How does a small helical protein hold on to a surface that is part oily and part charged? The site here, on a putative DsbA family dithiol-disulfide isomerase from Pectinatus, mixes aromatic and aliphatic side chains with charged groups and exposed backbone. A binder has to cover the nonpolar parts while repaying polar groups for the water they lose.

The target sequence is MAELYGLETQSDINKLEVFFDYTCPYCYRGHKNLIELLADNSMEIIWRPCEAHPWPEEHGTHSDLAIAGMYFIEENDGNLVKYHQLVFAANFAEQKNIADINVLSAIAEQCDVDKNAFKKALQAGKYKELVIAGNKYAWQEKAFSAVPSYARGCHTIGSDNGIMVTRQELAEFMVKDL

The starting binder, a 66-residue minibinder, is MSKEELLEEVEKLIKELKEEGYSDNLVYFFESEFARLKSKPSSKEEIEALEDLLDFVRDKLEEARK

The site includes the target's helical residues P25, Y26, Y28, R29, K32 and N91 to A93, along with loop residues Q95 and D160 to M164. The binder meets it with its second and third helices and the loop before helix 2. All structures here are computed, and every verdict on binding comes from a prediction about the interface, not from a measurement. Each mutant is made from, and compared with, the incumbent, meaning the best design so far.

What does F56L/E63L do to the starting binder?

Result: The mutant is predicted to bind worse, and the model finds no reliable pose for it. In the incumbent, F56 on helix 3 rests against the target's P25, Y26 and R29, while E63 only grazes the target's Y28. Leucine may be a poor substitute for the broad ring, but with both positions changed, neither can be blamed alone.

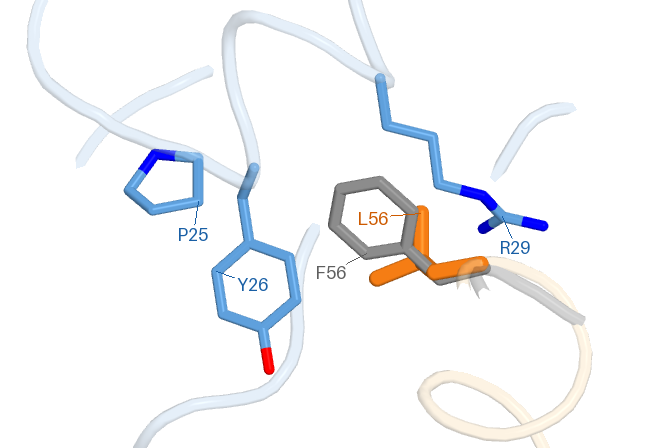
F56L near target P25, Y26 and R29, overlaid on the incumbent's pose, with the old side chain gray, the new one orange and target residues blue. These views use one predicted model apiece and draw its polar contacts as dashes; only those that persist from model to model count as bonds in the text.

How does F56D fare, putting an acid in place of that ring?

Result: It scores below the incumbent, again without a dependable placement. Aspartate could in principle pair with the target's R29, but it offers little nonpolar surface to the neighboring P25 and Y26. Covering those rings seems to matter more than complementing the charge.

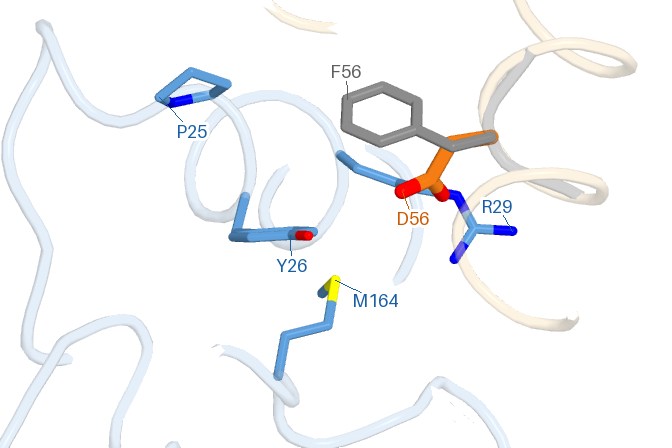
F56D overlaid on the incumbent's pose, with target P25, Y26, R29 and M164.

What about E63M alone?

Result: The mutation is expected to hurt, and the binder's position becomes uncertain. The glancing contact between binder E63 and target Y28 does not explain this. Both nonpolar replacements here have appeared in poorer designs, so the acid may be useful near the target's basic R29 and K32.

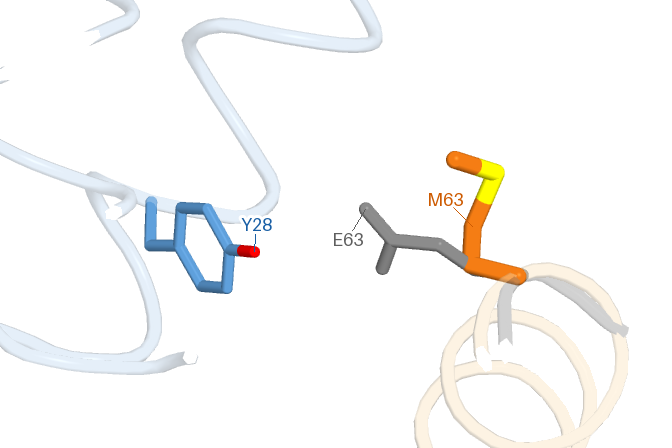
E63M beside target Y28, overlaid on the incumbent's pose.

Does S23K/L26M change the prediction?

Result: It comes out about level, and the incumbent stays. Binder S23, in the loop, brushes the target's Q95, whereas K23 finds no lasting partner. Binder L26 lies against target Y28 and F92; M26 keeps only F92, while binder E33 gains packing against target Y26. Methionine appears to be an adequate nonpolar substitute, although the effects could be cancelling.

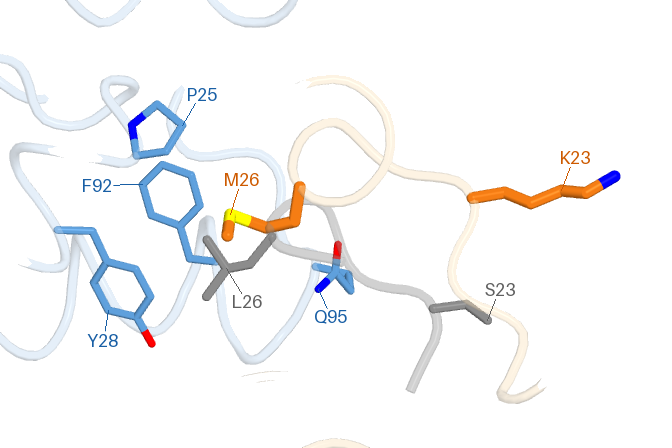
S23K/L26M with target P25, Y28, F92 and Q95.

What follows from S23D/F29Q?

Result: This mutant is less likely to bind, by the model, which cannot settle on a pose. Binder F29, on helix 2, covers the target's P25 and Y26, and a polar glutamine is probably a poor match for those rings. That is the likelier cause, given how little S23 touches, but the added acid is not tested separately.

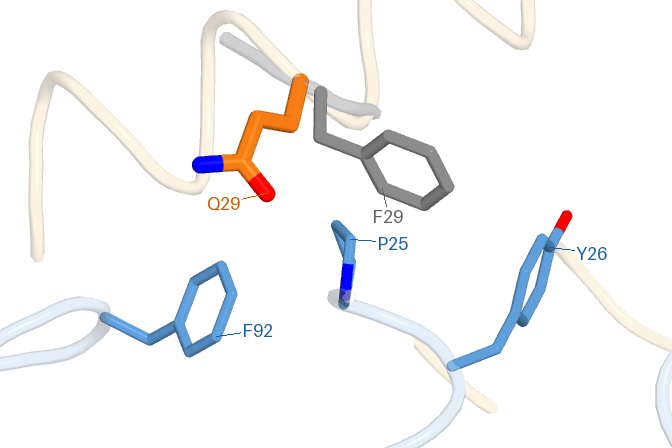
F29Q overlaid on the incumbent's pose, with target P25, Y26 and F92.

How does L26A/R36F compare?

Result: Predicted affinity is lower, and no trustworthy complex emerges. Alanine is presumably too short to fill the space that binder L26 occupies against target Y28 and F92, where the longer methionine was tolerated. Binder R36 only skims target G162, but exchanging its charge for a ring may also contribute.

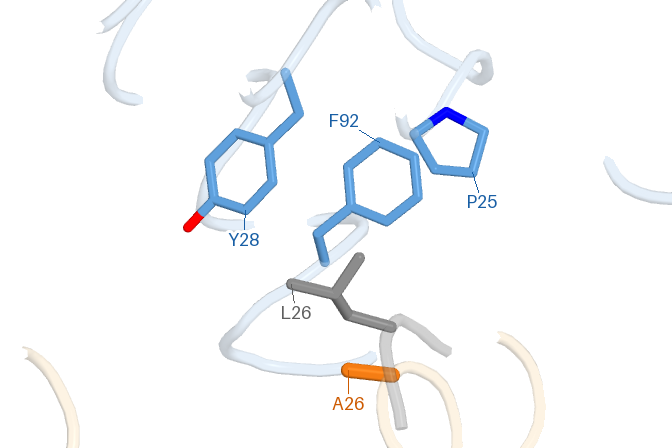
L26A overlaid on the incumbent's pose, with target P25, Y28 and F92.

What happens with D52T, on helix 3?

Result: The mutant is predicted to bind far better and becomes the incumbent. Binder D52 forms a salt bridge with the target's R29; T52 gives that up and nestles against target Y26 and I163. New packing also appears between binder N25 and target Q95, and from binder E48 and A49 to target I163 and G162, respectively. A small, uncharged side chain with a methyl group seems to suit this nonpolar spot and let the helix settle. A salt bridge is not always the best use of a position.

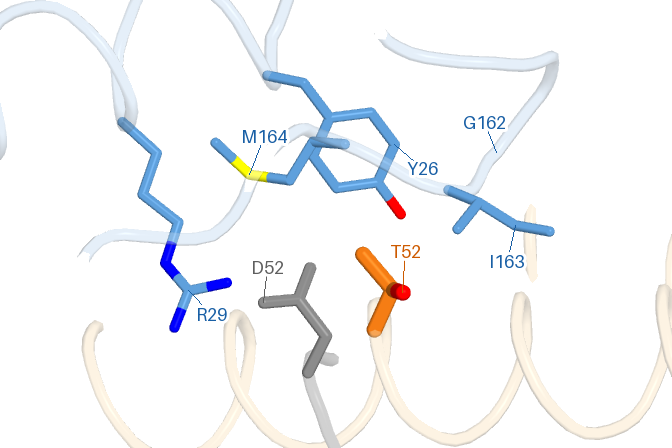
D52T with target Y26, R29, G162, I163 and M164.

With T52 in place, what does D55W do, one helical turn along?

Result: It scores far below the incumbent. Binder D55 makes only a fleeting contact with target R29. W55 lies against R29 and M164, but binder A49 loses touch with target G162. The bulky indole may lever helix 3 away from the target's loop, and it also removes a negative charge near an arginine.

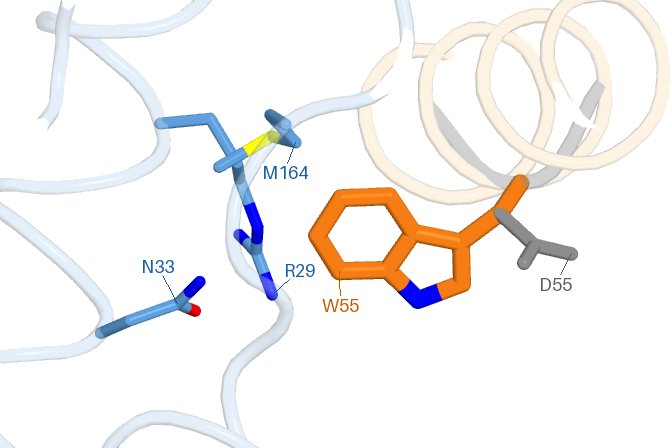
D55W with target R29, N33 and M164.

How does the model judge E48Y?

Result: Binding is predicted to be worse. Glutamate and tyrosine at binder position 48 both lean on the target's I163, so the contacts do not explain the decline. The ring gains no new partner, and may simply fit less comfortably than a slender, flexible chain.

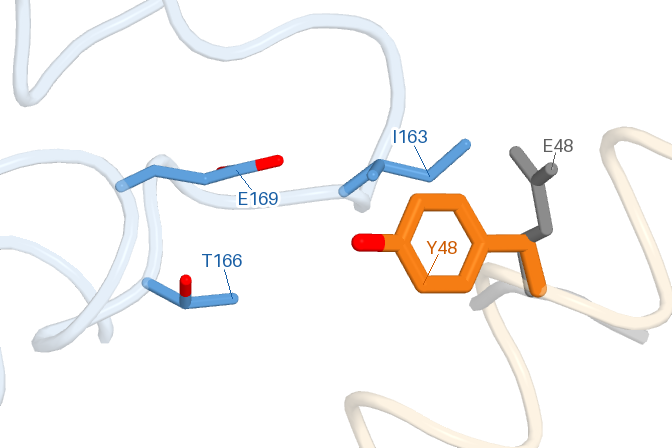
E48Y with target I163, T166 and E169.

What is the effect of F56G on the T52 design?

Result: The mutant is far less likely to bind, by the model, and has no convincing pose. Glycine removes the whole side chain that covers target P25, Y26 and R29, and it tends to destabilize helices. Together with the aspartate and leucine mutants, this suggests that binder position 56 needs a large nonpolar surface.

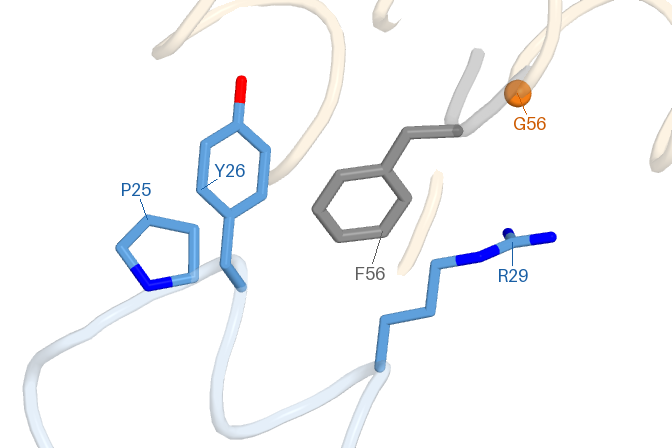
F56G with target P25, Y26 and R29.

Does E45I, near the start of helix 3, make a difference?

Result: Predicted affinity is essentially unchanged, and the incumbent stands. Binder E45 now only grazes the target's I163, and isoleucine does the same. Making a side chain nonpolar apparently earns little unless it gets close enough to bury surface.

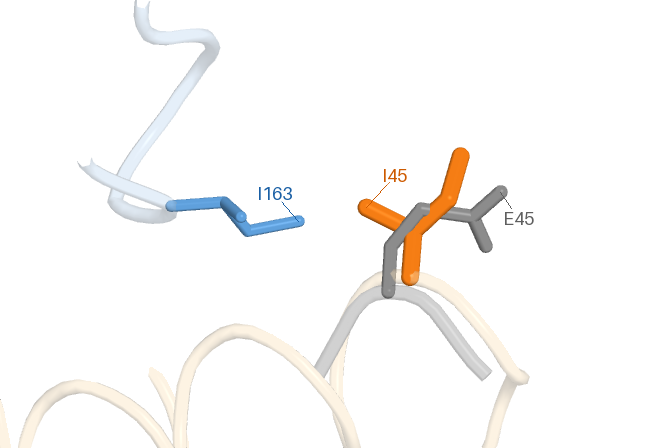
E45I beside target I163.

And E45R, at the same position?

Result: This mutation is expected to help, and it is carried forward with D52T. Binder R45 forms a salt bridge with the target's D160 and a hydrogen bond to the backbone of target N161. Since isoleucine also removes the acid, to no effect, the gain probably comes from arginine's reach, positive charge and hydrogen-bond donors.

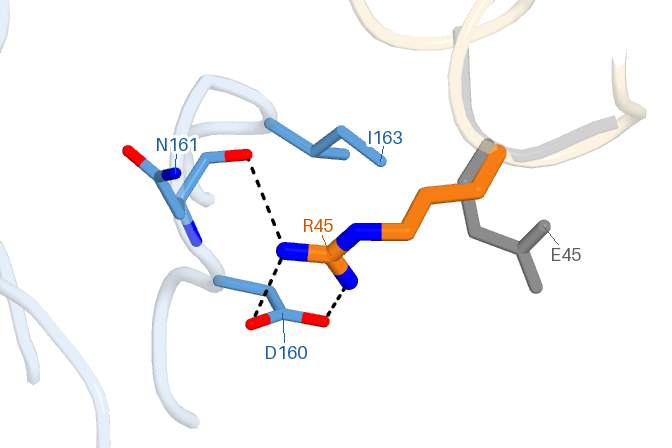
E45R with target D160, N161 and I163.

What does K3F, on helix 1, contribute?

Result: The mutant scores about the same as the incumbent and is not kept. Neither lysine nor phenylalanine at binder position 3 has a persistent contact with the target. A backbone hydrogen bond appears between binder N25 and target F92, but it is remote from the mutation and brings no evident gain.

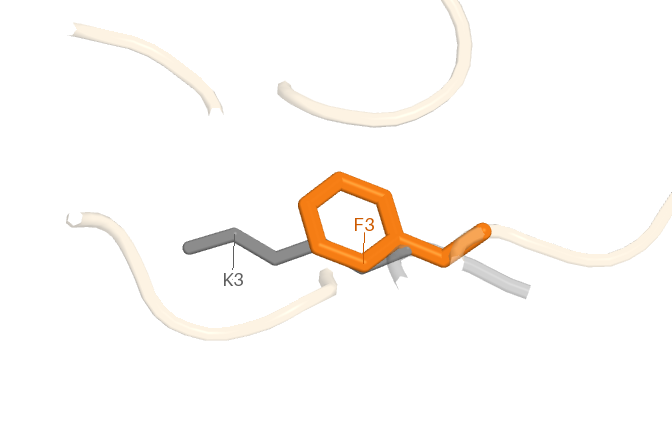
K3F, with no target residue close enough to be drawn.

How does D24N/E48K fare?

Result: It scores above the incumbent and takes its place. Binder D24 touches only the target's Q95, whereas N24 lies along F92, A93 and Q95, and the backbones of binder N25 and L26 now hydrogen-bond to the backbone of target F92. A neutral amide may be easier to tuck against this stretch than a carboxylate. Binder K48 keeps the contact with target I163, and its charge may suit a region containing target D160 and E169. The credit cannot be divided between the mutations.

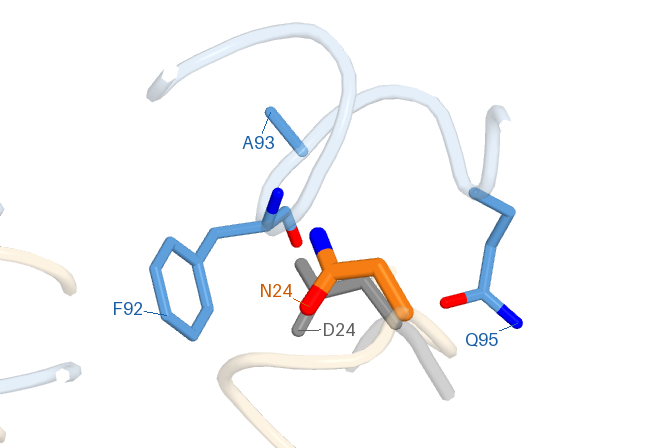
D24N with target F92, A93 and Q95.

What happens when position 48 changes again, in K48V?

Result: Predicted affinity is far lower. Binder V48 leaves the target's I163 for T166, and the interface shifts. Binder E33 gains a hydrogen bond and packing with target Y26, and binder R36 bonds to the backbone of target G162. However, binder N24 loses target A93, and binder N25 loses its bonds to the backbones of target N91 and F92. Valine is short, branched and less favorable in a helix; with tyrosine also faring poorly, a long, flexible chain seems preferred.

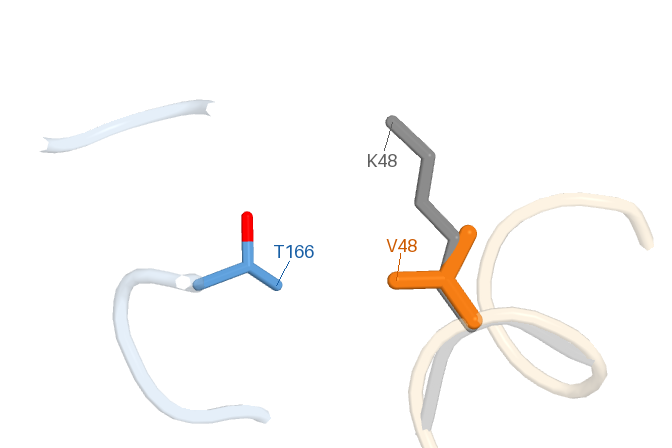
K48V with target T166, the previous binder overlaid on the new pose.

What does N25R do at the start of helix 2?

Result: The mutant is predicted to bind about as well, so N25 stays. Binder R25 preserves the links to the backbones of target N91 and F92 and the packing against F92 and Q95. It trades a side-chain hydrogen bond to Q95 for bonds to target N91 and the backbone of K96. Binder D55 also pairs with target R29, and binder D59 settles against R29 and K32. These additions bring no net gain, perhaps because much of this position's grip comes through its backbone.

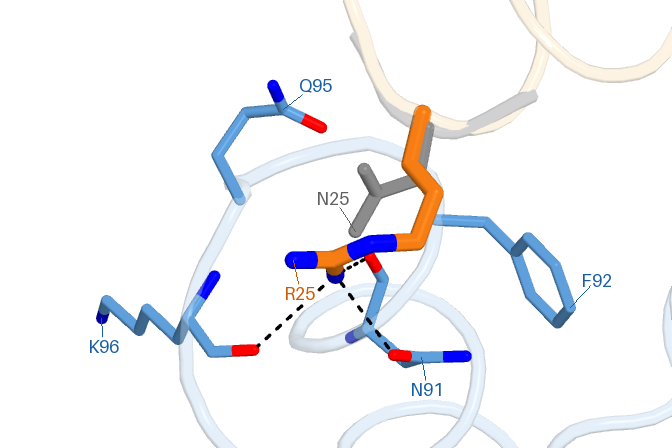
N25R with target N91, F92, Q95 and K96.

The best design overall carries D24N/E45R/E48K/D52T. It is predicted to bind far better than the start, with a confidently modelled interface.

Its sequence is MSKEELLEEVEKLIKELKEEGYSNNLVYFFESEFARLKSKPSSKREIKALETLLDFVRDKLEEARK

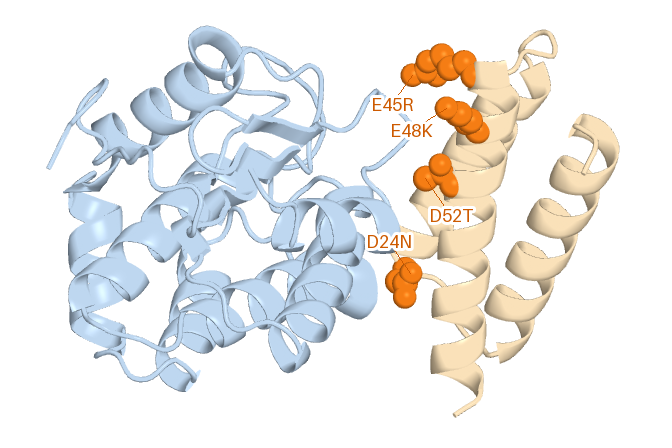
The final complex, with the target pale blue, the binder pale orange and the side chains that differ from the start as orange spheres.

What, then, does this target want? The predictions favor a nonpolar center: binder F56, and probably F29, over target P25 and Y26, a leucine-sized residue at 26 against target Y28 and F92, and a small, uncharged T52 against target Y26, I163 and M164. At one edge, they favor binder N24, N25 and L26 lying close along the target's N91 to Q95 stretch, secured by backbone hydrogen bonds. At the other, they favor long, basic side chains, with R45 reaching target D160 and N161 and K48 resting on I163, though K48 and N24 are supported as gains only jointly. Binder D59 and E63 complete the rim through salt bridges to target R29 and K32.

The predictions argue against shrinking or charging position 56, an acid at 52, tryptophan at 55, valine or tyrosine at 48, and a nonpolar replacement at 63. Throughout, they favor a well-seated interface over one that merely adds contacts.